# A minibinder against an RlpA-like double-psi beta-barrel protein

Target sequence: MSPVAYQAENAKIASWYGGGEKLNKYTASGEIFDPASLTCASWDYRFDTLLRVTNIGNGRSVIVRVNDRGPNKRLGRAIDLTKYAFSKIADIEEGLIATRIEEIK

Starting binder sequence: DDEDMDEIDKLLKELRKERKNIDGFSKKVRRLADKLIDKLMDFVKEGEMSEEEIVEIFKDFSKFRSASGNSATAKKIKSIFSKFLNTLAEILNQ

A model of the two together, with the target as the first chain:
């Protein structure tokens, strides 16, 4: 397996939420949802875990805190970023981006 | 930044009000709350905080969240600290 094929195989699809769609007032951790915060939804990490999310396509990164659960795993997405957090690493009109996700320990 | 420090100072004042109510927590939860309050106070005094110190705050708060339950006092303290954590996340991204 080539290094390029290996990286693509391990990519995690990220999307964003909080752009005006119908959402719960509270995140799964019990906080008021704030689309302008540096937070994310994930099933793979405990609440308050810090993640560095890197857009593979441009190398830009953002650090986010897990405070919510989602996205539905059947959708093939690993993480939903707030609109603000996503905007740090991609144009929001892209909708979906390939990322690398690293826990900050 | 002056706007960030004003918000942090406000959060500290709110947290001090809730500190009177933490005597009802278990000893473990009180220690976690006091530790977190002390770290916030240190940040206000020093004006800066290392990445390592910030990461430790997130770890300590995760422990507090899981141990503190859902009383009105616990919810208020978690709400205050969530806002502080949002400020710390901004610092990590600078």

The target was an RlpA-like double-psi beta-barrel domain-containing protein from unclassified Candidatus Omnitrophota, and the sequence may cover just one domain. Its site combined a hydrophobic patch (Leu38, Leu50 and Ile63) with a polar region (Ser29, Glu31, Asp48 and Arg65), bordered by Tyr84, Ile104 and Lys105. The 94-residue binder faced it with helices 3 and 4.

All structures and binding outcomes here came from computation, not from measurement. Each mutant was made from the best design so far and compared with it. Both chains had an arginine at position 65 at the outset.

## The polar region and its surroundings

The first mutant had tyrosine in place of the binder's Arg65, on helix 3. The arginine had formed salt bridges with the target's Glu31 and Asp48, hydrogen-bonded to the Ser29 backbone and rested against Phe47, despite lying near the target's own Arg65. Predicted affinity fell sharply, and the starting design was retained. The mutant could not be placed on the target with confidence. A bulky, neutral ring probably could not replace a positive charge between acidic side chains.

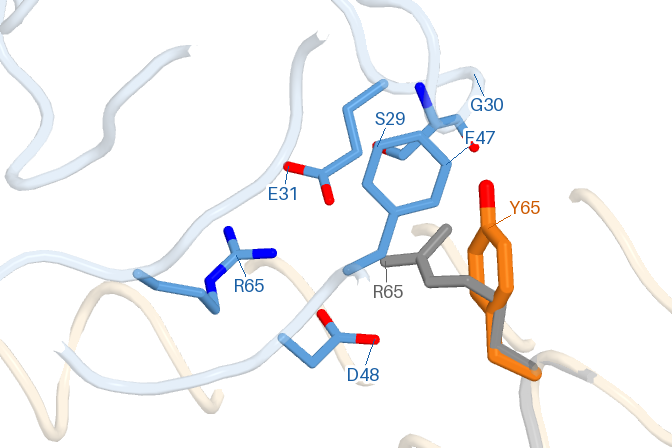
Tyrosine (orange) in place of binder Arg65 (gray), laid onto the earlier pose, with target residues (blue) including Ser29, Glu31, Asp48 and Arg65. Only one of the repeated predictions is pictured each time, with dashes for its possible hydrogen bonds; only those that persist from model to model count as bonds in the text.

Next came methionine in place of the binder's Lys78, a helix 4 residue with no lasting target contact. The modelled interaction got stronger, making this the best design so far. Methionine also stayed clear of the target, but the binder's Ser62 now lay against target Asp48. The binder's Asn86 traded its hydrogen bond to target Arg65 for one to the Leu38 backbone and touched Ser37, while binder Asn93 drew away from Leu38. The benefit was presumably indirect, and these shifts did not clearly explain it.

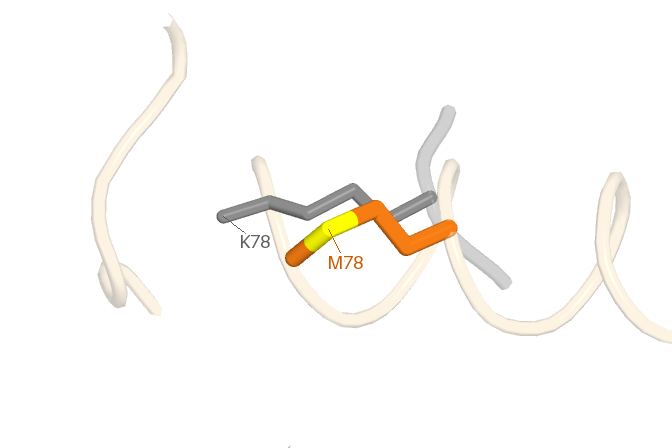
Methionine in place of binder Lys78, with no target residue near enough to draw.

Arginine was then tried in place of the binder's Lys59, which had leaned on the target's Lys105. The calculation disfavored this substitution, and lysine stayed. Arginine hydrogen-bonded to the Lys105 backbone instead of packing against the residue. That bond may have been worth little at an exposed edge, where water competes for it.

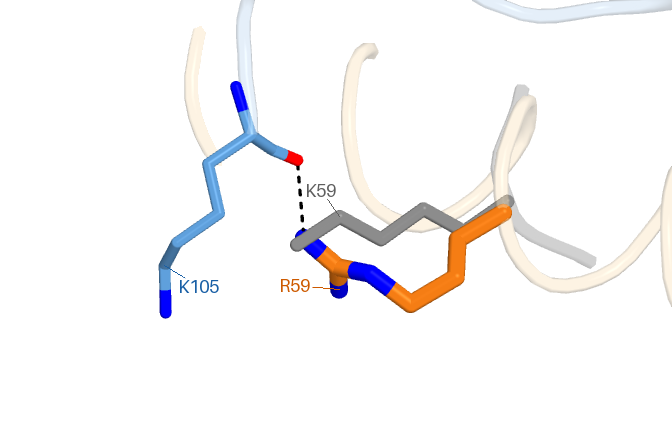
Arginine in place of binder Lys59, beside target Lys105.

The following mutant combined glycine in place of the binder's Ser62 with glutamate in place of its Asn86. The serine had sat against target Asp48, and the asparagine had touched Ser37 and bonded to the Leu38 backbone. Predicted affinity decreased, so neither was kept. Glycine only grazed Asp48, whereas glutamate preserved the asparagine's contacts. Glycine's missing side chain and poor helix propensity were plausible causes, though the new negative charge could also have contributed.

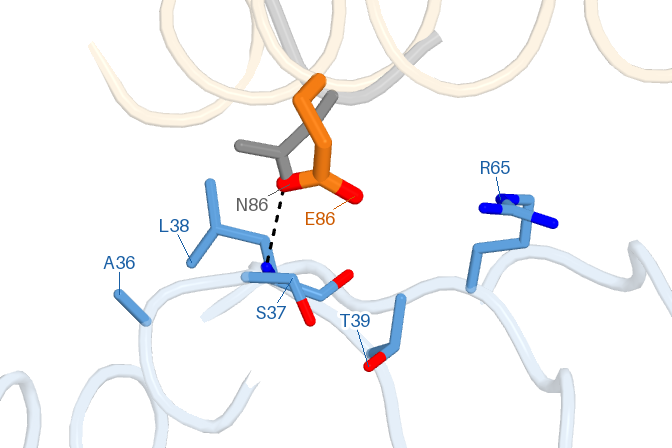
Glutamate in place of binder Asn86, with target Ser37, Leu38, Arg65 and nearby residues.

Serine in place of the binder's Arg65 again altered the residue that bridged target Glu31 and Asp48 and bonded to Ser29. The modelled interaction got weaker, and the mutant was dropped. Serine made no stable target contact, and the binder's Ser82 stopped packing against Glu31. Like the tyrosine result, this suggested that the position needed a positive charge with enough reach.

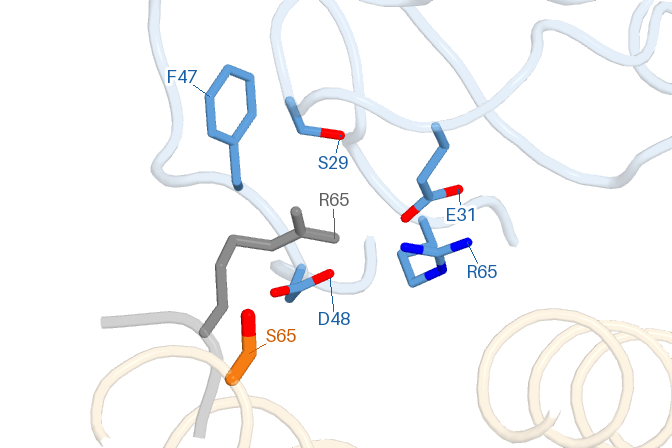
Serine in place of binder Arg65, with target Ser29, Glu31, Phe47, Asp48 and Arg65.

## Helix 4 and the adjoining face of helix 3

Valine went in place of the binder's Ala89, which had touched the target's Leu38. Predicted affinity was essentially unchanged, and alanine remained. Valine contacted the same leucine, while binder residues Ser62, Asn86 and Asn93 reversed the shifts seen with Met78. There seemed to be room for a larger side chain, but no net benefit in this setting.

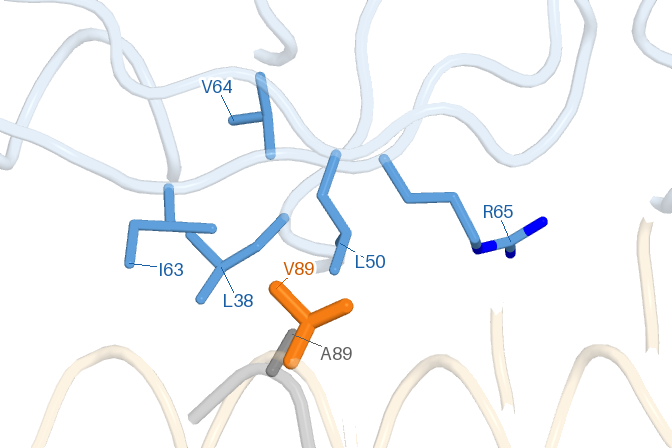
Valine in place of binder Ala89, with target Leu38, Leu50, Ile63, Val64 and Arg65.

Another mutant paired lysine in place of the binder's Arg65 with valine in place of its Leu85. The arginine had engaged target Ser29, Glu31 and Asp48, and the leucine had lain against target Arg65. Predicted affinity rose, and both substitutions joined Met78 in the best design so far. Lysine kept both salt bridges, hydrogen-bonded to Ser29 and packed against Glu31, while valine still touched target Arg65.

Elsewhere, the binder's Phe61 shifted from target Asp48 to Glu31, its Glu51 and Val55 reached target Ile104 and Lys105 respectively, and its Asn86 left Ser37 and Leu38. Smaller side chains may have let the helices settle more snugly while preserving the charge, but neither substitution was tested alone.

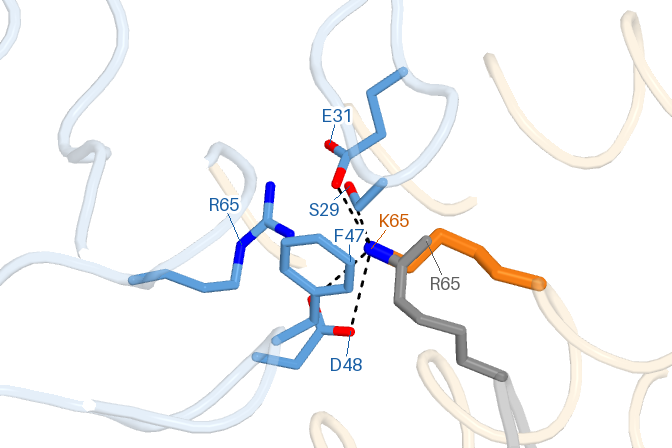
Lysine in place of binder Arg65, with target Ser29, Glu31, Phe47, Asp48 and Arg65.

## Around Glu31 and Asp48

Glutamate in place of the binder's Ser62 was combined with aspartate in place of its Ser82. These serines had hydrogen-bonded to target Asp48 and Glu31, respectively. The calculation strongly disfavored the pair, which was discarded. No reliable pose emerged. Each substitution put a carboxylate where a hydroxyl had faced an acidic residue, so repulsion was the likely cause, although their separate costs were unknown.

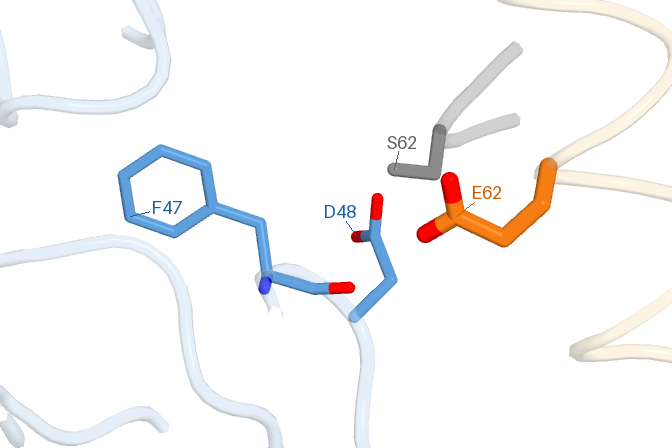
Glutamate in place of binder Ser62, with target Phe47 and Asp48.

The next mutant carried histidine in place of the binder's Ser62, the partner of target Asp48, and alanine in place of its Lys65, which had bridged Glu31 and Asp48. The modelled interaction got much weaker, and both were rejected. Histidine bonded to Asp48 and the Phe47 backbone and packed against both residues, but alanine made no persistent contact. The binder's Glu51 and Val55 also lost their partners. The missing salt bridges probably outweighed anything histidine added, though histidine itself might have been unfavorable.

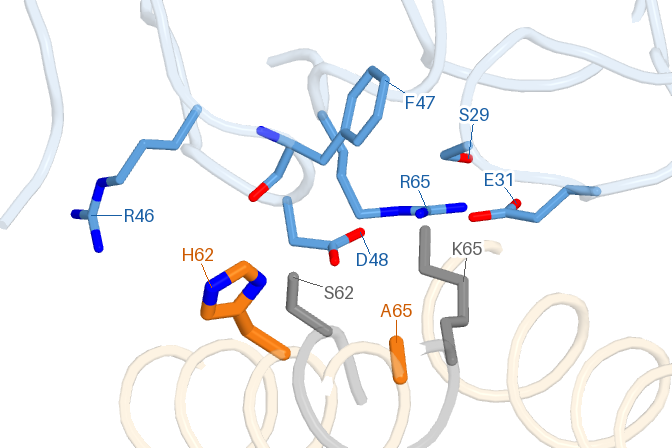
Histidine and alanine in place of binder Ser62 and Lys65, with target residues including Glu31, Phe47 and Asp48.

## The rim and the hydrophobic patch

Tryptophan was put in place of the binder's Val55, which had rested on the target's Lys105. Predicted affinity decreased steeply, so valine stayed. Tryptophan reached both Ile104 and Lys105, while the binder's Glu51 lost contact with Ile104. The large ring may have crowded this rim and disturbed the seating of helix 3.

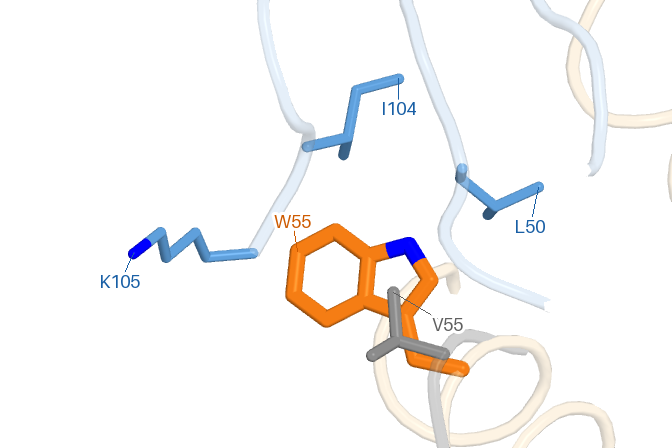
Tryptophan in place of binder Val55, with target Leu50, Ile104 and Lys105.

Threonine in place of the binder's Lys65 came together with leucine in place of its Glu90. The lysine had contacted target Ser29, Glu31 and Asp48, and the glutamate had touched Leu38 and Tyr84, hydrogen-bonding to the latter. This mutant was heavily disfavored by the calculation and was set aside. Threonine merely brushed Asp48, leucine retained only Leu38, and the binder's Glu51 and Val55 came away from the rim. Loss of the positive charge fitted the earlier results at position 65, but leucine's share could not be separated.

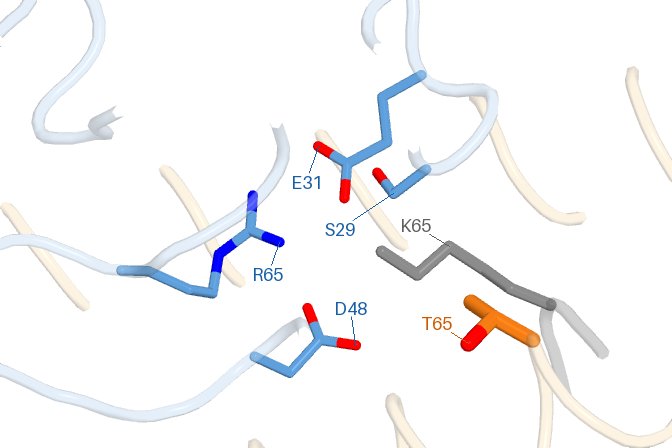
Threonine in place of binder Lys65, with target Ser29, Glu31, Asp48 and Arg65.

Alanine was then tried in place of the binder's Ser82, which had bonded to target Glu31, along with phenylalanine in place of its Leu92, which had packed against Leu50 and Ile63. Predicted affinity fell a long way, and neither was carried forward. Alanine touched Glu31 but could not hydrogen-bond to it. Phenylalanine kept the leucine's partners and added Ile104, while binder Asn86 switched from target Arg65 to Ser37 and the Leu38 backbone. The lost hydroxyl, an awkwardly rigid ring or both could have been responsible.

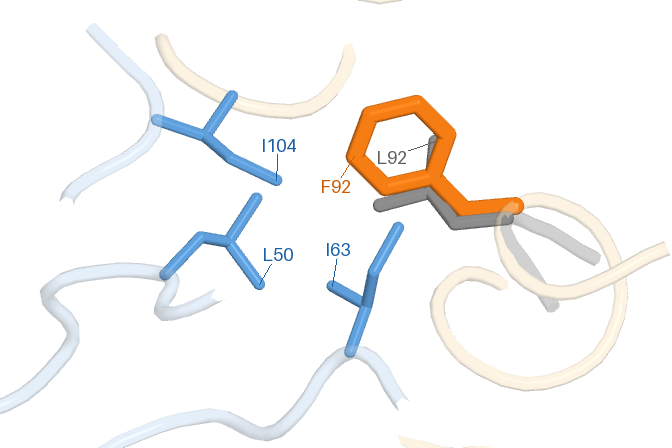
Phenylalanine in place of binder Leu92, with target Leu50, Ile63 and Ile104.

Valine in place of the binder's Ala89 returned, now with methionine in place of its Leu92. The alanine had touched target Leu38, and the leucine had covered Leu50 and Ile63. Predicted affinity increased, and this became the best design so far. Valine now reached Ile63 as well as Leu38, and methionine maintained the leucine's contacts. The gain came even though binder Glu90 lost target Tyr84 and binder Glu51 lost Ile104.

Flexible methionine may have helped the pair fit the hydrophobic patch. Valine alone had made no difference earlier, but in a different background, so the credit could not go to methionine alone.

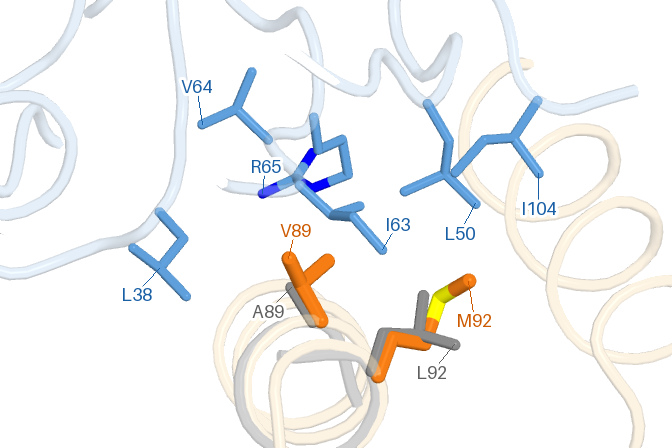
Valine and methionine in place of binder Ala89 and Leu92, with target residues including Leu38, Leu50 and Ile63.

## The middle of helix 3 and the outlying helix 1

One mutant had phenylalanine in place of the binder's Leu11, which made no regular target contact, and histidine in place of its Phe61, which had lain against target Glu31. The modelled interaction got far weaker, and the pair was abandoned. Phe11 remained off the interface. Histidine hydrogen-bonded to Asp48, but the binder's Ser62 and Ser82 lost their bonds to Asp48 and Glu31, and its Lys65 no longer packed against Glu31. Histidine probably disrupted this network, although Phe11 might also have strained the fold.

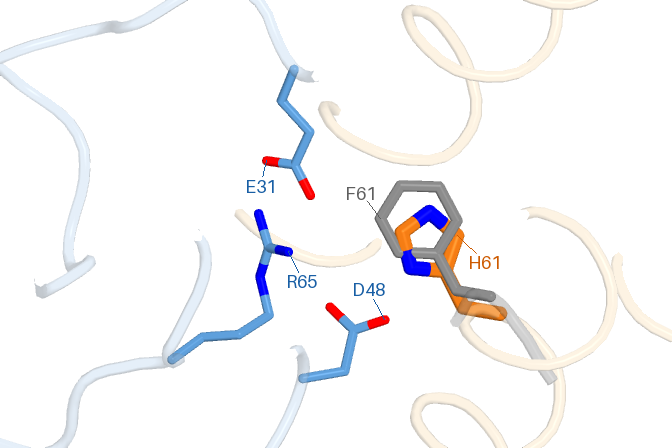
Histidine in place of binder Phe61, with target Glu31, Asp48 and Arg65.

On the binder's helix 1, arginine in place of Asp9 was paired with glutamine in place of Glu18. Neither original residue had consistently touched the target. The calculation showed no real preference, and the originals stayed. The replacements also lay away from the interface, which likely explained why their charges mattered so little.

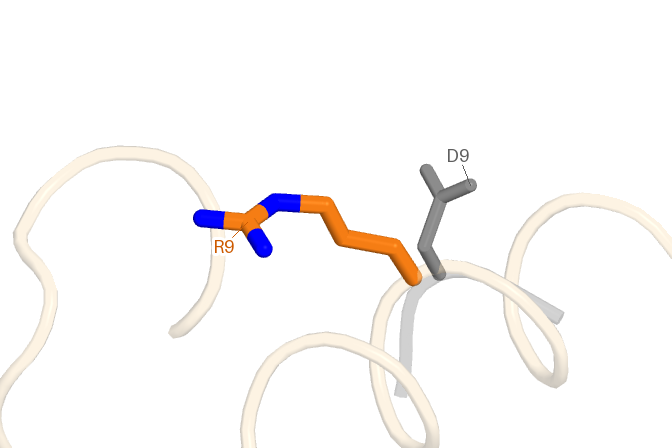
Arginine in place of binder Asp9, with no target residue within drawing range.

Histidine in place of the binder's Phe61, the neighbor of target Glu31, was tried again with glutamate in place of binder Ser66, which had no stable target contact. Predicted affinity fell markedly, and the mutant was not kept. Glutamate found no partner, and histidine again bonded to Asp48. The binder's Ser62 lost its bond to Asp48, and its Lys65 lost the Ser29 bond and the packing against Glu31. Similar disruption in both mutants pointed toward histidine, though it was never tested alone.

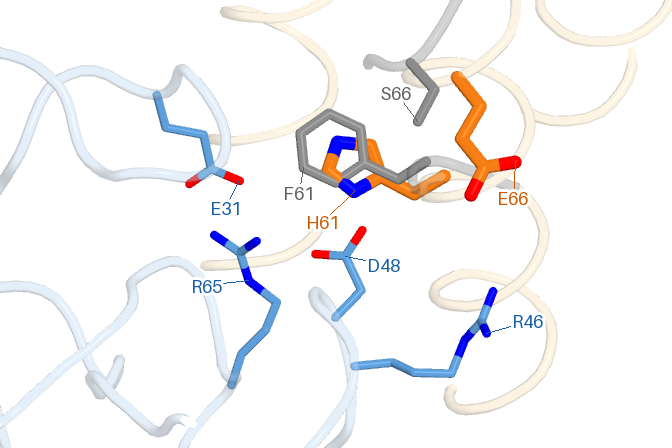
Histidine and glutamate in place of binder Phe61 and Ser66, with target Glu31, Arg46, Asp48 and Arg65.

Lysine in place of the binder's Asp6 was combined with glutamine in place of its Glu14, both helix 1 positions without steady target contacts. Predicted affinity held about level, leaving the best design so far unchanged. Neither new residue engaged the target, again suggesting that charge on this helix had little influence.

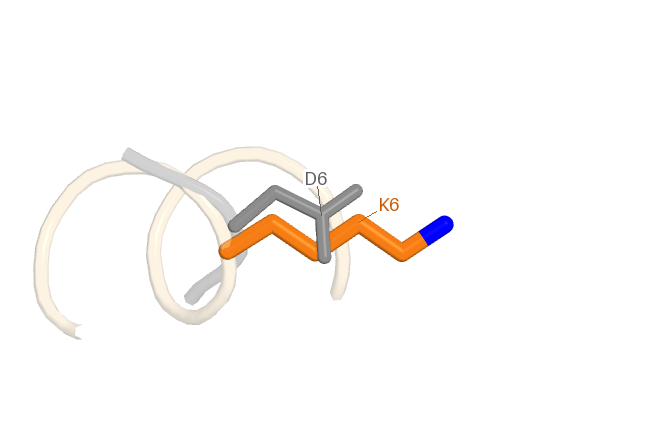
Lysine in place of binder Asp6, with no target residue close enough to show.

## The complex and what the target wants

The best design overall carried lysine in place of Arg65, methionine in place of Lys78, valine in place of both Leu85 and Ala89, and methionine in place of Leu92. Its predicted affinity was far above that of the start, and its interface was modelled with confidence.

Final binder sequence: DDEDMDEIDKLLKELRKERKNIDGFSKKVRRLADKLIDKLMDFVKEGEMSEEEIVEIFKDFSKFKSASGNSATAKKIMSIFSKFVNTLVEIMNQ

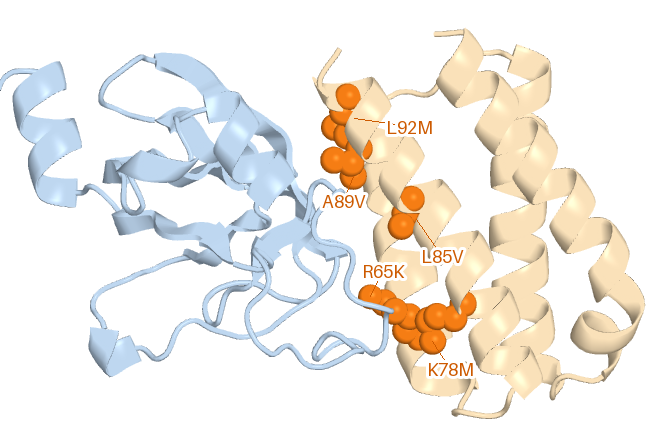
The final complex, with the target pale blue, the binder pale orange and side chains that differ from the start as orange spheres.

In the polar region, the predictions favored a long, positively charged side chain at binder position 65, bridging target Glu31 and Asp48. Lysine there, together with Val85 against target Arg65, did best. Small hydroxyl side chains at binder positions 62 and 82 supplied hydrogen bonds to the same acids, and binder Phe61 packed against Glu31.

Over the target's Leu38, Leu50 and Ile63, the predictions favored moderately sized hydrophobic residues, namely the binder's Val89 and Met92. The unaltered binder residues Phe58 and Asn93 also served this patch, the latter bonding to the Ile63 backbone, while binder Asn86 bonded to target Arg65. Met78 was favored without touching the target.

The calculations argued against a neutral residue at binder position 65, tryptophan at 55 and arginine at 59. With less certainty, because they were tested only in pairs, they also argued against acids at 62 and 82, histidine at 61 and phenylalanine at 92. Extra contacts did not by themselves raise predicted affinity, and the favored designs all preserved the network around the target's Glu31 and Asp48.